# Minibinder substitutions against the molybdopterin synthase sulfur carrier subunit

The binder covered a patch of hydrophobic side chains on the strands and adjoining loops of the bacterial molybdopterin synthase sulfur carrier subunit. Charged residues bordered the patch, and the covered surface continued onto the target's C-terminal tail, which ends in two glycines.

Target sequence: MSKSSISVTVKLFAAFQEAYGVSELTLEFPQETTVSQVLEHSIAQYPQLEHWRDRTRFGLNLEFVSPDTLLQDGDEVVLIPPVSGG

Starting minibinder, 91 residues: SYESPKELKAAEGVVEYIEKLLKKLVFIPDDPKNDKEIEDIFDFITEFVLKNPLQAKKILKIVDKYSVKFVNNYAIQKSKKLKVLLKKIIQ

Predicted starting complex, target first:
């Protein structure tokens, strides 16, 4: 399949959820986009999220992955910042 | 205690994600190549409960629910260690 873009579901917690105003959304990215580029997309839209750049953990299809992991069409990405709630 | 409603909601969201991770472990076969994935999951849960001790009772209930079904020996061992930690936090 030679698609020009891939579609991914992004689940959002804490500061990310607050910035976007939703807990989940679908985004489209070029082929060969890495998981960390999803975070960079978020920071480009909501610059205040830059504070979380180095502290955000990446989930991909219920597995923790390195930032340079490539995305595929239909993937579920989870951006998990530090959480302190008790 | 000075937890805000936003902090509590965020923690509950992560608890729901932890339940999905533990449910996934039920289906992981007993193969050492899965050890890294299992370790990552338990490290995440451990870090979370240490930072969110008020969620420890809820996490223990979830661990008890799924760990009885684990077939991967590494996951079984990690769940036993996590339960000890959780019970200590709850005490």
């Amino acid at each position: 399949m030679s698609k020009s873009s891939i579609s991914v579901t992004v689940k959002l917690f804490a500061a990310f959820q607050e910035a976007y105003g939703v807990s989940e959304l679908t985004l489209e990215f070029p082929q060969e986009t890495t998981v960390s580029q999803v975070l960079e997309h978020s920071i480009a839209q909501y610059p205040q999220l830059e504070h979380w750049r180095d502290r955000t953990r990446f989930g991909l299809n219920l597995e923790f992955v390195s930032p340079d992991t490539l995305l595929q069409d239909g993937d579920e990405v989870v951006l998990i910042p530090p959480v302190s709630g008790g | 205690s000075y937890e805000s409603p936003k902090e509590l909601k965020a923690a509950e969201g992560v608890v729901e994600y932890i339940e999905k991770l533990l449910k996934k472990l039920v289906f992981i076969p007993d193969d050492p190549k899965n050890d890294k994935e299992i370790e990552d999951i338990f490290d995440f849960i451990t870090e979370f409960v240490l930072k969110n001790p008020l969620q420890a009772k809820k996490i223990l209930k979830i661990v008890d629910k799924y760990s009885v079904k684990f077939v991967n020996n590494y996951a079984i061992q990690k769940s036993k260690k996590l339960k000890v930690l959780l019970k200590k936090i709850i005490q």

At the start, binder Y17 and L21 on helix 1 and F44 on helix 2 lay across a surface formed by target F13, L62, F64, V78 and I80. Below, target residues are always labelled as such, and all others belong to the binder. All structures and outcomes were computed predictions, and none was confirmed by experiment. Each design was made from the running best and compared with it.

1. A11Y/F44L ranked far lower than the start. A11 on helix 1 had only grazed target V83 and G85, whereas F44 had rested against target R57, F64 and I80. The variant could not be placed reliably on the target. Either crowding near the tail or loss of the aromatic ring at position 44 may have been responsible.

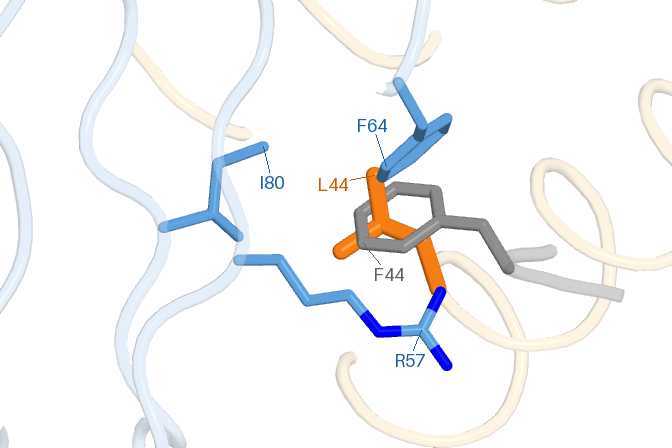
F44L is shown with target R57, F64 and I80, with the old side chain in gray, the new one in orange and target residues in blue. The close-ups each come from a single predicted structure, whose polar contacts are dashed; the text goes by what most predictions agree on, which may be fewer bonds.

2. K24V greatly reduced predicted binding. The lysine on helix 1 had donated a hydrogen bond to the backbone of target L62, and with valine no dependable binding arrangement emerged. A short, branched hydrocarbon cannot make that bond and is also less suited to a helix, so both properties may have mattered.

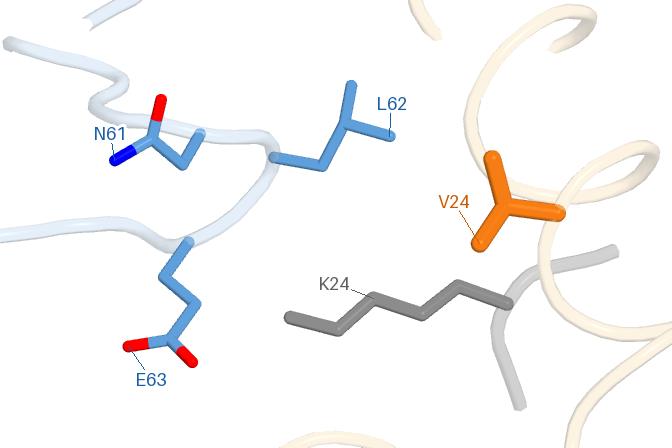
K24V is shown beside target N61, L62 and E63.

3. N52T was expected to hurt binding. From the loop before helix 3, N52 had hydrogen-bonded to the backbone of target V83 and G85, while threonine only brushed target V83. F48 gained contact with target V83, but L54 lost its hold on target G86. The asparagine amide probably secured the tail in a way the shorter threonine could not.

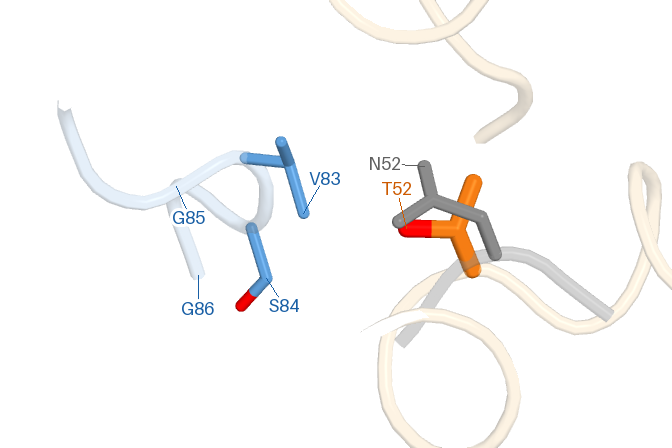
N52T is shown with the target tail from V83 to G86.

4. With I41Y/L54Q, the design ranked much lower. On helix 2, Y41 turned a marginal contact with target F64 into packing and added a hydrogen bond to the backbone of target L62. On helix 3, Q54 kept neither the packing nor the backbone bond that leucine had made with target G86. That loss may have outweighed the gains, or the tyrosine may itself have been too bulky.

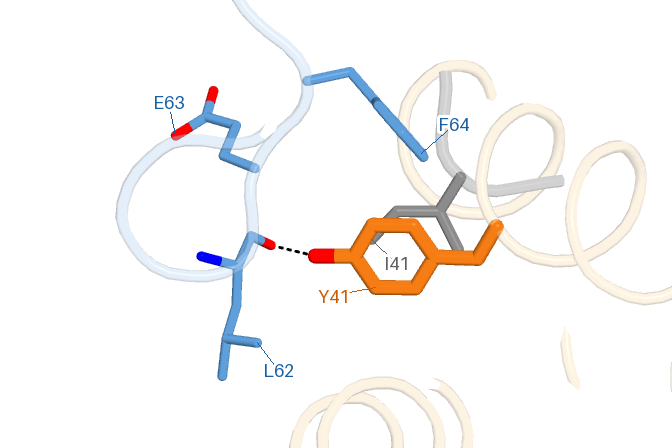
I41Y is shown next to target L62, E63 and F64.

5. E37R improved predicted binding and became the running best. The glutamate on helix 2 had sat close to target E63, another negative charge, and arginine replaced that likely repulsion with a salt bridge. K24 also gained a hydrogen bond to the backbone of target N61 and packing against target L62. At the tail, Y2 met target G85, while L54 lost its backbone bond to target G86. The charge reversal was the simplest explanation for the gain.

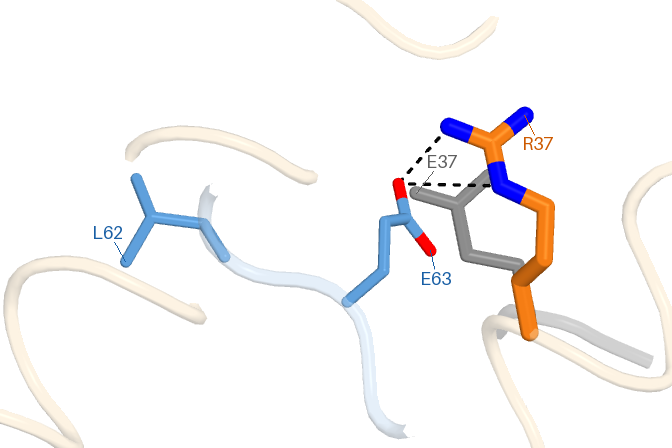
E37R is shown with target L62 and E63.

6. A10M/I41T ranked lower. On helix 1, M10 kept alanine's contact with target A14 but not with target V83, and T41 hardly reached target F64. K6 gained a salt bridge to target E18, and R37 a bond to the backbone of target L62. However, K24 lost its bonds to the backbone of target N61 and L62, a possible cost that could not be assigned to either substitution.

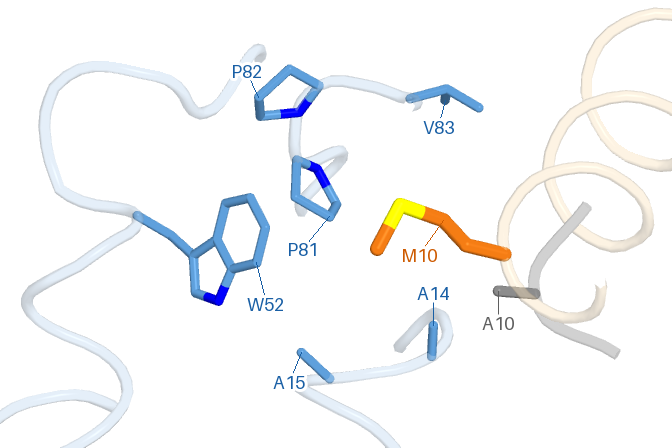
A10M is shown among target residues including A14 and V83.

7. G13R/D40A ranked higher, and both substitutions were carried forward. Glycine on helix 1 had offered almost nothing to target F13. Arginine lay against target F13 and S23 and hydrogen-bonded to target Q17 and the backbone of target L12 and S23. On helix 2, A40 kept the contact with target F64 while removing a charge beside that ring. The arginine's new bonds were a plausible source of the gain, although the alanine may have contributed.

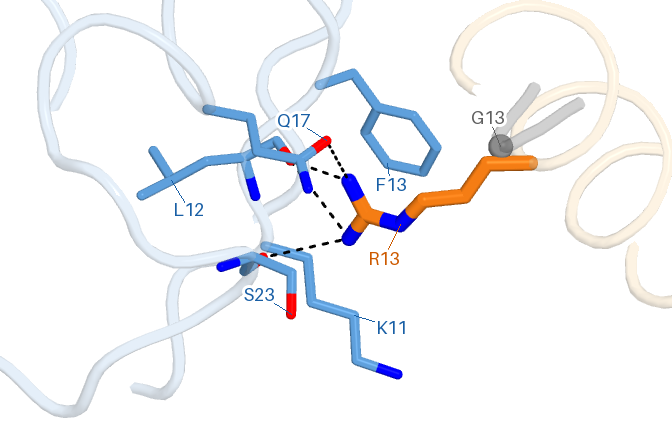
G13R is shown with target L12, F13, Q17 and S23.

8. Y17M/F44L sharply reduced predicted binding. Y17 had spanned target F13, L62, F64, V78 and I80, and F44 had covered the adjoining surface. Without the two rings, the binder had no reliable placement. Both designs containing F44L fared this way, which suggested a need for a broad aromatic side chain there, though F44L was never tested alone.

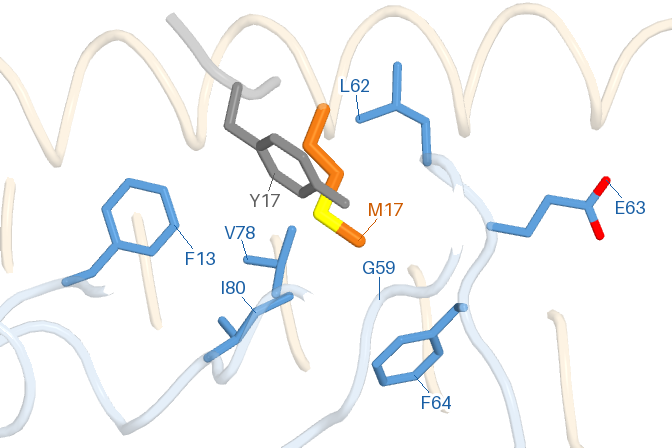
Y17M is shown against target F13, L62, F64, V78 and I80.

9. A11M lowered the ranking. Methionine settled against target V83, which alanine had only skimmed, and K6 gained contact with target E18, but F48 lost its contact with target V83. The longer side chain may have displaced a more useful partner.

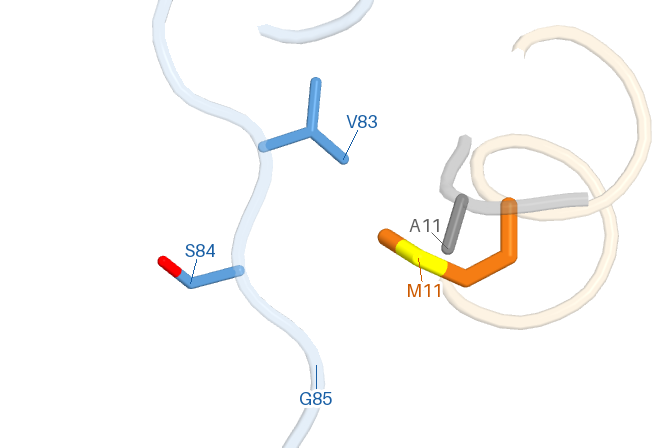
A11M is shown beside target V83, S84 and G85.

10. K6R left predicted binding essentially unchanged and was not kept. Near the start of helix 1, lysine had scarcely reached target E18, whereas arginine lay against it and formed a salt bridge. Y2 also met target G86. The added contacts brought no clear benefit, perhaps because water competes well for charges at the edge of an interface.

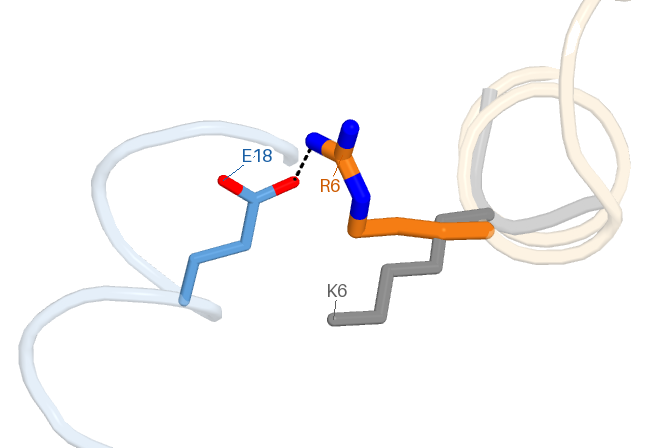
K6R is shown with target E18.

11. R13L/F44Q was expected to hurt binding severely. No trustworthy complex was modelled. Leucine could not supply arginine's hydrogen bonds to target L12, Q17 and S23, and glutamine put a polar amide where a ring had covered target F64 and I80. Either mismatch could have explained the drop.

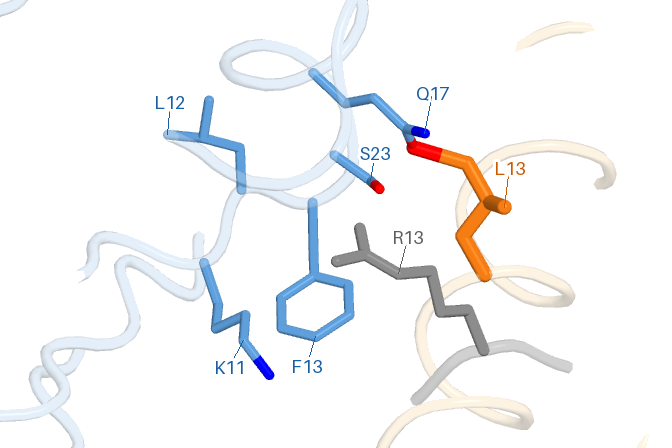
R13L is shown near target L12, F13, Q17 and S23.

12. L21V/I41A was expected to help binding and gave the new running best. V21 still reached target L62 and F64, while A41 largely withdrew from target F64. Along helix 1, E7 gained contact with target S84 and a hydrogen bond to the backbone of target G85, and A10 met target V83 as F48 left it. The smaller side chains may have let the helices settle differently, but their separate effects were unknown.

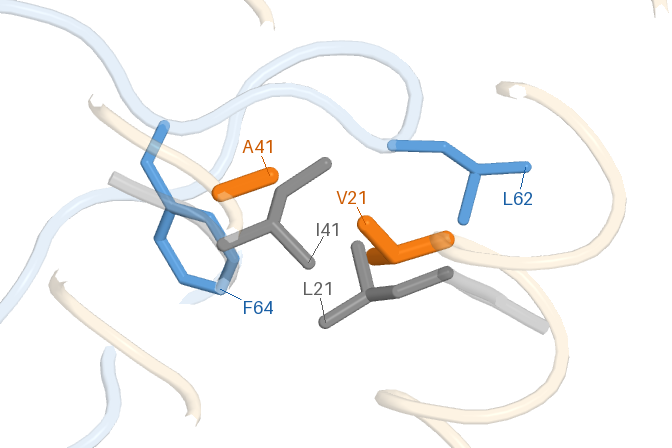
L21V and I41A are shown with target L62 and F64.

13. For K20R/A40V, predicted binding was reduced. R20 on helix 1 stayed against target L62 and added a salt bridge to target E76, but remained near the positive target K11. V40 contacted target F64 as alanine had. Meanwhile, V21 lost its packing with target L62, and K24 with target E63, suggesting that extra bulk at one or both sites disturbed the fit around this loop.

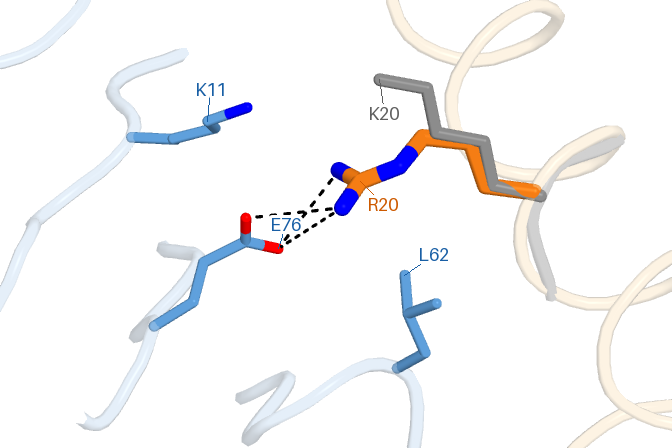
K20R is shown with target K11, L62 and E76.

14. R13M/V21I ranked far below the running best. Methionine touched target F13 and Q17 but made none of arginine's hydrogen bonds. I21 kept contact with target F64 and lost target L62, and E7 let go of the target tail. The missing bonds at position 13 were a likely cause, though isoleucine may have added to the cost.

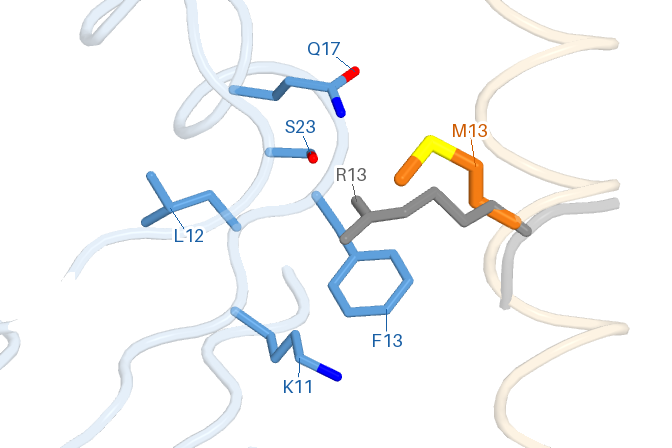
R13M is shown beside target L12, F13, Q17 and S23.

15. E7L/A10D ranked about level with the running best, which was retained. L7 gave up the bond to target G85 and only brushed the tail. D10 stayed against target A14, lost target V83 and sat near the negative target E18. These apparently unfavorable contacts did not explain the neutral result.

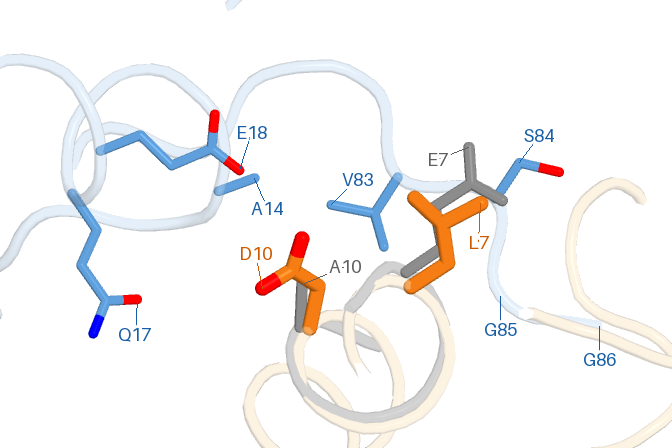
E7L and A10D are shown with target A14, E18, V83, S84 and G85.

16. R13M/A40F caused a large reduction in predicted binding. M13 retained only the contact with target F13. F40 spread across target F64, V65 and S66, V14 reached target V83, and Y17 gained contact with target G59 and a bond to the backbone of target L62. The additions apparently could not replace arginine's hydrogen bonds, although the large ring at position 40 may also have hurt.

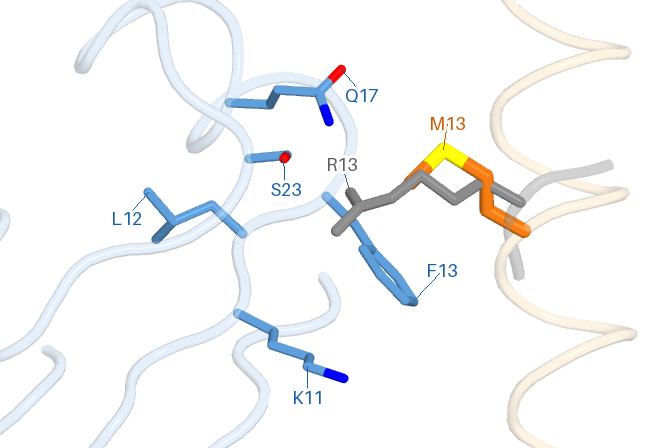
R13M is shown with target K11, L12, F13, Q17 and S23.

17. With E7Q/V14I, predicted binding was about unchanged, and neither substitution was kept. Q7 lay against target V83 and S84 without the bond to target G85. I14, also on helix 1, added target I80 to valine's contact with target F13. The two effects may have been small or may have cancelled.

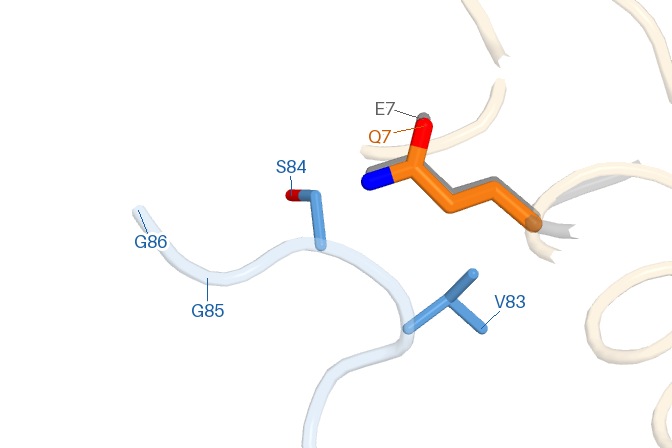
E7Q is shown along the target tail from V83 to G86.

The overall best was design 12, which carried G13R/L21V/E37R/D40A/I41A. It ranked far higher than the start, and its interface was predicted with confidence.

Final sequence: SYESPKELKAAERVVEYIEKVLKKLVFIPDDPKNDKRIEAAFDFITEFVLKNPLQAKKILKIVDKYSVKFVNNYAIQKSKKLKVLLKKIIQ

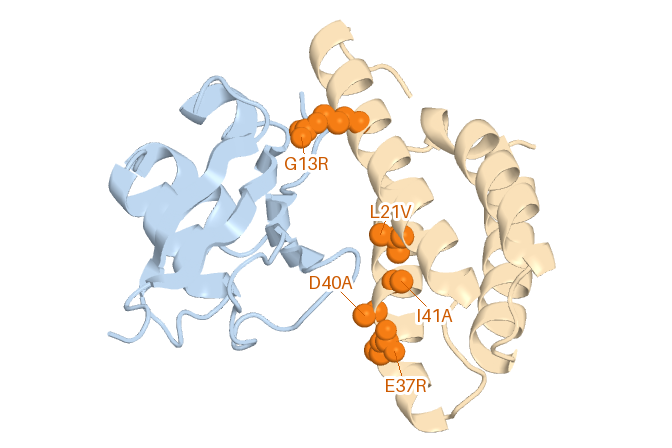
The whole final complex is shown with the target in pale blue, the binder in pale orange and the side chains that differ from the start as orange spheres.

Against this target, the predictions favored an aromatic center, with Y17 and F44 covering target F13, L62, F64, V78 and I80. Every design that replaced either ring ranked far lower, though each carried two substitutions. Around target F64, they favored the small nonpolar set V21, A40 and A41. Designs that enlarged these positions ranked lower, again always alongside another change.

Around that center, the predictions favored long, positively charged side chains: R13 bonding to target L12, Q17 and S23, K24 reaching the backbone of the target N61–L62 loop, and R37 pairing with target E63. E47 paired with target R57 but was never varied. Positions 6, 7 and 14 tolerated the changes tried, and an extra salt bridge did not guarantee a higher rank. The choices to avoid were an acid at position 37, hydrophobic replacements for R13 or K24, methionine at position 11 and, at least in the starting design, threonine at position 52.